Scientist: The target is a putative membrane protein from an unclassified Rhodanobacter: MTMRYSQRALVSALFLGFAWTSAAQSDNTGGGKGGLSAADTVFIENAAKDGMAEVQMGQMAISKSSDDQVKQLAQHIVDDHTKANVALKTLAESKKVSFPSNTANDAQKQSDGLKATKGTSFDQAWSKAMVKDHQDAIKMFTDEGKQTKDTDIQQFVKTTLPTLKSHLESAQKLAAVPDARDKAMDQATKSMSSTMDNTPASVSTAKASAAIPVPAPTAATGAKH

The starting design is a 63-residue minibinder: MYDFSEKENKELFKEYQKLMSEKGKHDVSYFDAQLLLTKLQKEAGGKLNSVEDVIKAMKKALA

Modelled complex:
Amino acid sequence: MTMRYSQRALVSALFLGFAWTSAAQSDNTGGGKGGLSAADTVFIENAAKDGMAEVQMGQMAISKSSDDQVKQLAQHIVDDHTKANVALKTLAESKKVSFPSNTANDAQKQSDGLKATKGTSFDQAWSKAMVKDHQDAIKMFTDEGKQTKDTDIQQFVKTTLPTLKSHLESAQKLAAVPDARDKAMDQATKSMSSTMDNTPASVSTAKASAAIPVPAPTAATGAKH
Amino acid sequence: MYDFSEKENKELFKEYQKLMSEKGKHDVSYFDAQLLLTKLQKEAGGKLNSVEDVIKAMKKALA
Repeated sequence: MTMRYSQRALVSALFLGFAWTSAAQSDNTGGGKGGLSAADTVFIENAAKDGMAEVQMGQMAISKSSDDQVKQLAQHIVDDHTKANVALKTLAESKKVSFPSNTANDAQKQSDGLKATKGTSFDQAWSKAMVKDHQDAIKMFTDEGKQTKDTDIQQFVKTTLPTLKSHLESAQKLAAVPDARDKAMDQATKSMSSTMDNTPASVSTAKASAAIPVPAPTAATGAKH
Repeated sequence: MYDFSEKENKELFKEYQKLMSEKGKHDVSYFDAQLLLTKLQKEAGGKLNSVEDVIKAMKKALA
């Protein structure tokens, strides 16, 4: 009954900002004084770019959608990715890693394409994009959490993954309403269940940055063993 | 930065840099600008729908 260590309150758990900031100072040794690897630096850059892109996409849904549930998820995405990027910027500065100056090019093209959609298709297209984006992010964060020696990055991954999974679940429900109920869900499930585990939380490839969750680039079949 | 076009977002970032430099801050990032704009949109209830409206809000907030 004394479970007050790492995990406490779910709700206030949005913050993030409180817990791991103090932990970073206590275990600043990076799990045995390991410095940042090239993979760690790439993760920071891609996570930052993805987070800024998700905020931009969330703002678009807040302004264009007339569906209250889409707007509600979009607001959560804006709030949560903004907070995650605040934390990530602090982490990057402490490691002397530059924070990127723009979003990924794929995100801008995706945003432009969605901006051009009319009427009834926007909510579905946005929800499908959020499913794919969050599947990619969960893969990237999971892979980084397994391979990084840096305890600050480990903590950032552990703190952020539950939020990404919550966003994914909400986006999947929105994408499944009317037409996409079968195809979008089927694609996402196959990508995760056929390659790594029965749970969507575990992925083996660090390709989650801007990659679509479609398993084409990681050749999920290749990791089939 | 926000749901505007790439050209508009670059214009917004340049204006943010200008306003911050007038306050003595010259090492601001694109994310810092996004953070401010996100806060301003929340305060405006999502009603800052043009680059001009955003710039006006930025000037007021940074005054």

Where do they meet?

Colleague: On a mostly helical surface of the target. The structures and binding outcomes here all come from computation, not measurement. From the binder's second helix, Y30 lies against target M52 and S101, while F31 sits among M52, N85, V86, K89 and F99. Binder Q34 touches M52 and V55, and L35 touches V86. Binder D32 and K42 form salt bridges with target K89 and D79. Near the binder's N-terminus, Y2 rests on target Q59, D3 meets M60 and S63, and E6 meets Q108.

Scientist: With that as the template, what does Q34L do?

Colleague: It underperforms in silico by a wide margin. Besides packing, binder Q34 hydrogen-bonds to the backbone of target M52, which leucine's side chain cannot do. Losing that bond may be the cause, but the mutant has no reliable pose, so its contacts are uncertain.

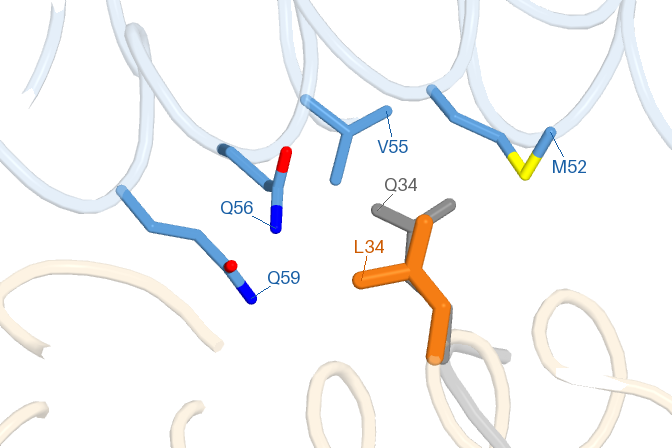
Binder edit Q34L near target M52, V55, Q56 and Q59, with the old side chain gray, the new one orange and target residues blue. Each close-up shows one of several predicted models, with close polar atoms joined by dashes; some don't hold up in repeat predictions, and the text doesn't count them.

Scientist: What about D3F, in the N-terminal loop?

Colleague: Predicted binding is much stronger, and this mutant becomes the template. Aspartate touched target M60 and hydrogen-bonded to S63, whereas phenylalanine lies across Q59, M60 and S63. A broad nonpolar ring plausibly suits the methionine better than a charge does. Hydrogen bonds also appear elsewhere, from the binder's Y2 backbone to target Q56, from T38 to Q59 and from N49 to S63.

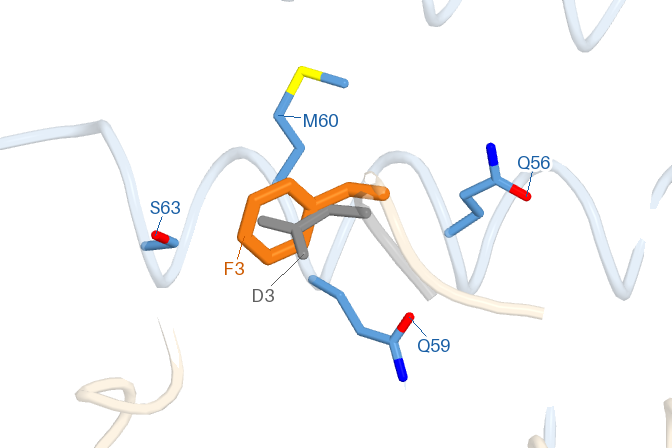
Binder edit D3F with target Q56, Q59, M60 and S63.

Scientist: And K42D, in the second helix?

Colleague: Against the new template, it heavily underperforms in silico. The salt bridge to target D79 disappears, and the aspartate only grazes Q75. A short, negative side chain cannot replace lysine as a partner for an acid. Binder Y2 and T38 also lose their contacts with target Q59.

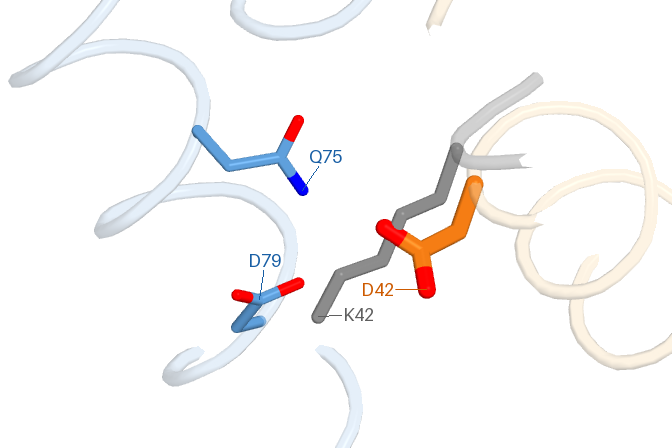
Binder edit K42D with target Q75 and D79.

Scientist: How does Q34V fare?

Colleague: Its predicted binding is far weaker. Valine still touches target M52, but loses the backbone hydrogen bond and the contact with V55. Binder F31 gains target A48 while losing V86, F3 leaves Q59, and the M1 backbone no longer bonds to Q56. The shorter side chain seems to unsettle more than its own spot.

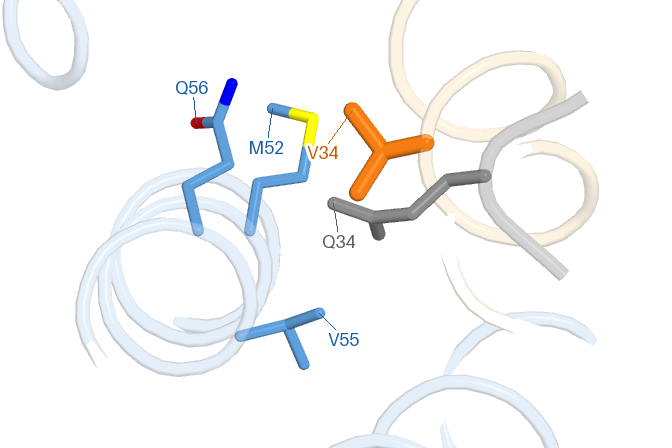
Binder edit Q34V with target M52, V55 and Q56.

Scientist: Back in the loop, what happens with F3H?

Colleague: That mutant underperforms in silico. Histidine keeps the packing on target Q59, M60 and S63, and its backbone even adds a hydrogen bond to K115, so the contacts don't explain the drop. Perhaps a smaller, more polar ring covers that patch less well.

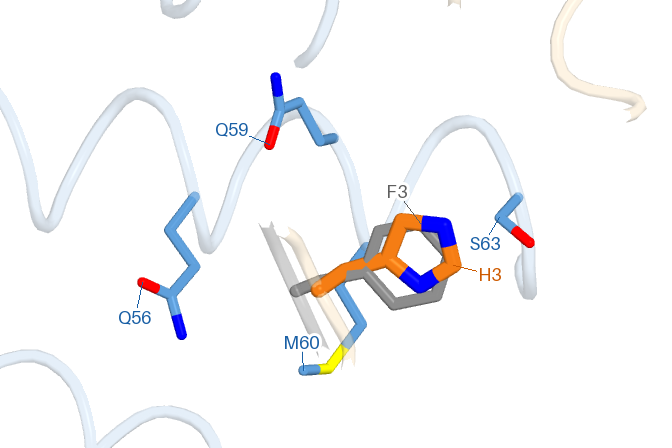
Binder edit F3H with target Q56, Q59, M60 and S63.

Scientist: What comes of K42A?

Colleague: A large fall in predicted binding. Alanine has neither the charge nor the reach to pair with target D79, and it makes no lasting contact. The binder's N-terminus rearranges too: M1 and F3 pick up target Q59 and K115, respectively, but the M1 and Y2 backbone bonds to Q56 go, along with Y2's packing on Q59.

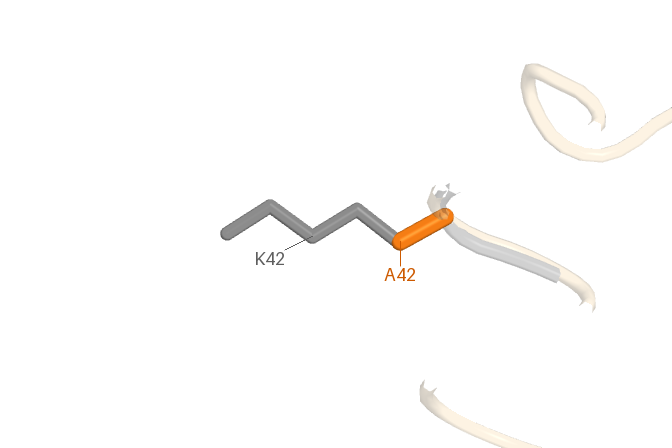
Binder edit K42A, with the old binder overlaid on the new pose.

Scientist: And Q34I?

Colleague: In silico, it underperforms the template badly. Like valine, isoleucine touches target M52 without the hydrogen bond or the V55 contact. Binder T38 also loses its bond to target Q59. Extra nonpolar bulk apparently doesn't make up for glutamine's amide.

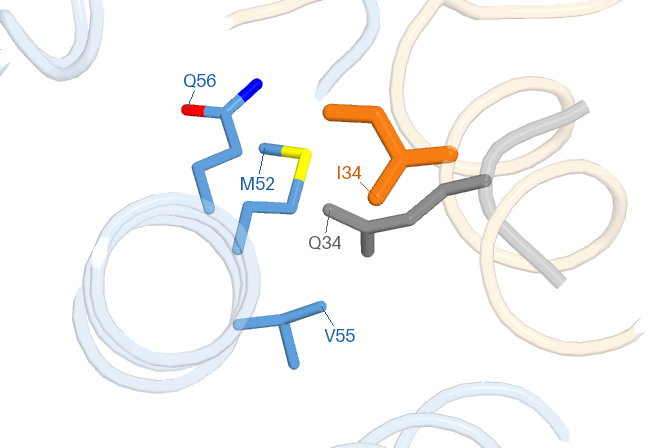
Binder edit Q34I with target M52, V55 and Q56.

Scientist: What does N9Q do in the first helix?

Colleague: Predicted binding weakens sharply. Both amides only brush target Q56 and Q108, so the local contacts say little about why. The binder's M1 and Y2 lose their backbone bonds to target Q56, and Y2 leaves Q59, while M1 gains a backbone bond to S63 and F3 meets S111. The longer side chain may displace the N-terminal loop.

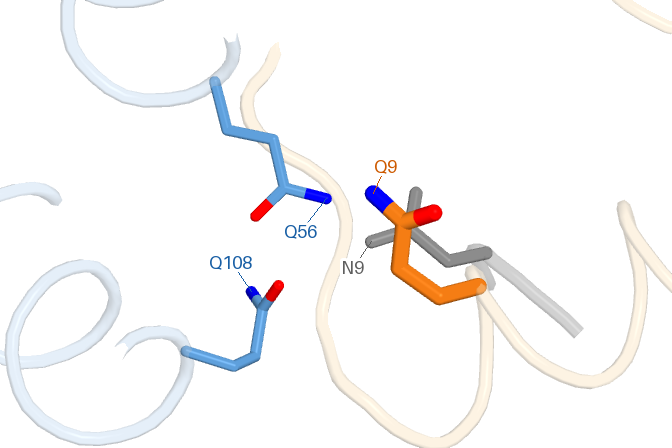
Binder edit N9Q with target Q56 and Q108.

Scientist: How about Q34M?

Colleague: Here too, predicted binding is much weaker. Methionine is close to glutamine in length and packs against target M52 and Q56, but the hydrogen bond to M52 is missing and the pose moves. Binder F31 gains target A48, and L35 gains N85 and K89, while M1 and Y2 lose their hold on Q56 and Y2 leaves Q59. Taken together, the edits at 34 suggest that the amide helps seat the helix.

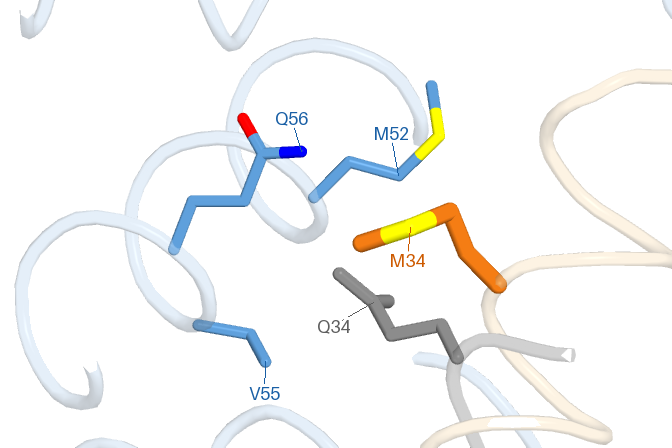
Binder edit Q34M with target M52, V55 and Q56.

Scientist: Where does K42V land?

Colleague: Far below the template in predicted binding. Valine loses the salt bridge to target D79 and finds no stable contact in its place. Acidic, small and branched nonpolar replacements all do poorly, which points to lysine's long reach and positive charge.

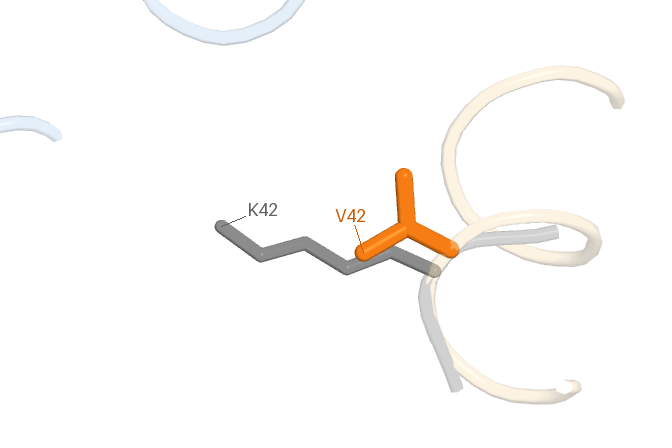
Binder edit K42V, with the old binder overlaid on the new pose.

Scientist: What about S5Q, in the N-terminal loop?

Colleague: It underperforms in silico. Serine only skims target Q108, D112 and K115, while the longer glutamine settles against D112. Binder T38 meanwhile loses its hydrogen bond to target Q59, though that need not be the cause. The added packing brings no net benefit.

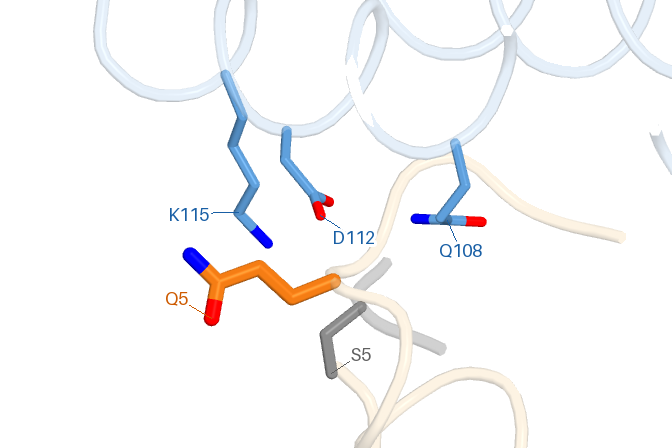
Binder edit S5Q with target Q108, D112 and K115.

Scientist: And L35D, in the second helix?

Colleague: Predicted binding drops steeply. In the template, leucine lightly touches target T82 and V86, and aspartate retains only a faint contact with T82. A charge beside that valine probably pays for shedding water without gaining a partner, and aspartate also tends to destabilize helices.

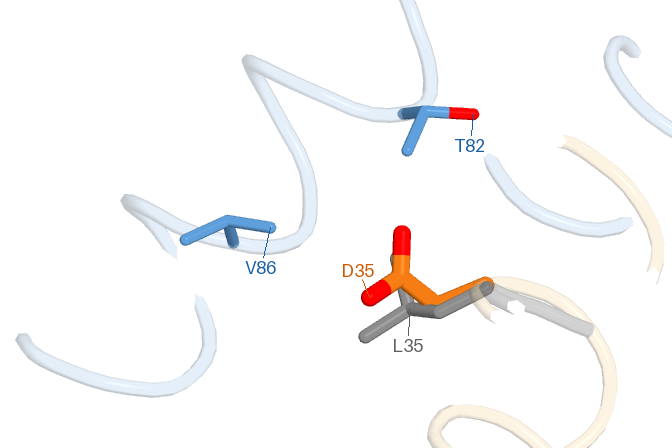
Binder edit L35D with target T82 and V86.

Scientist: What is the result for F3L?

Colleague: The mutant greatly underperforms in silico. Where phenylalanine covered target Q59, M60 and S63, leucine hardly reaches S63. The binder also loses the M1 and Y2 backbone bonds to target Q56 and the T38 bond to Q59. Being nonpolar seems insufficient without the broad, flat ring.

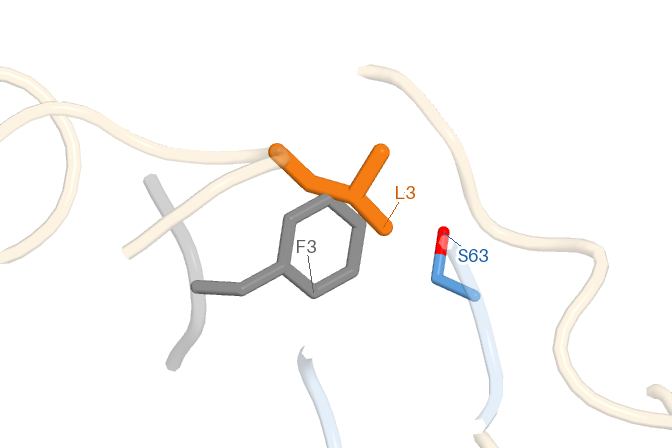
Binder edit F3L beside target S63, with the old binder overlaid on the new pose.

Scientist: And F3Y?

Colleague: Far weaker predicted binding again. Tyrosine adds only a hydroxyl, yet it trades target Q59 and S63 for S111 and K115, keeping M60. Binder E6 ends up near the like charge of target D112, M1 and Y2 lose their bonds to Q56, and N49 loses its bond to S63. The hydroxyl may not fit where the phenylalanine ring sits.

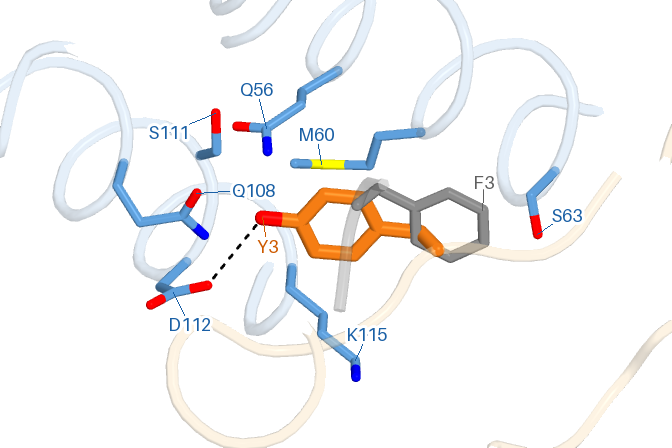
Binder edit F3Y with target Q56, M60, S63, Q108, S111, D112 and K115.

Scientist: What does L35I give?

Colleague: It outperforms the template in silico and takes its place. Isoleucine touches target T82 and V86 just as lightly as leucine, so those contacts don't account for the gain. Elsewhere, the backbones of binder M1 and F4 gain hydrogen bonds to target Q59 and K115, respectively, while T38 loses its bond to Q59. The different branching may subtly adjust how the binder sits.

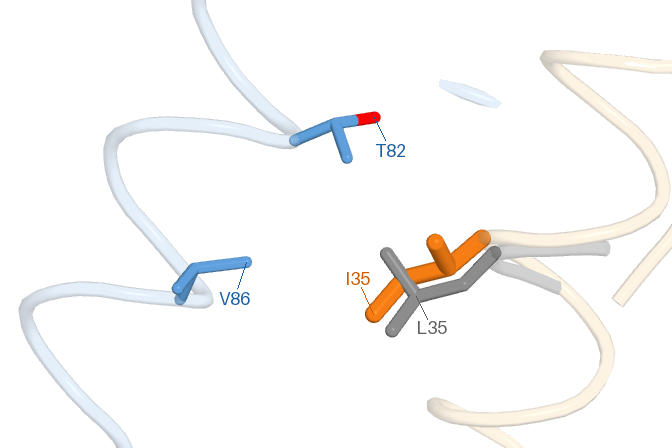
Binder edit L35I with target T82 and V86.

Scientist: Which design is best overall?

Colleague: D3F/L35I, which has a confidently modelled interface and far stronger predicted binding than the start: MYFFSEKENKELFKEYQKLMSEKGKHDVSYFDAQILLTKLQKEAGGKLNSVEDVIKAMKKALA

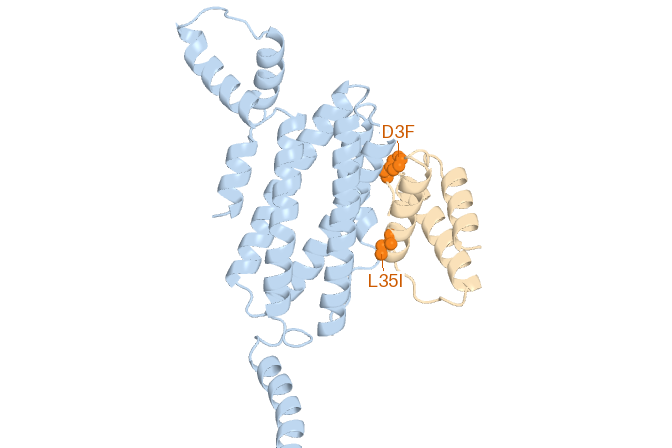
The whole final complex, with the target pale blue, the binder pale orange and the D3F and L35I side chains as orange spheres.

Scientist: So what does this target want from a binder?

Colleague: The predictions favor phenylalanine at binder position 3, covering target Q59, M60 and S63, with the surrounding loop backbone bonding to Q56, Q59, Q108 and K115. In the second helix, they favor glutamine at 34 for the M52 backbone, lysine at 42 for D79, and a nonpolar side chain at 35, preferably isoleucine. Binder Y30 beside target S101, F31 in the pocket around M52, V86 and F99, and D32 paired with K89 also carry the modelled interface, although no mutant tests them.

The predictions argue against nonpolar replacements at 34, removing the positive charge at 42, and aspartate at 35. They also disfavor histidine, leucine or tyrosine in place of F3, and lengthening S5 or N9 to glutamine.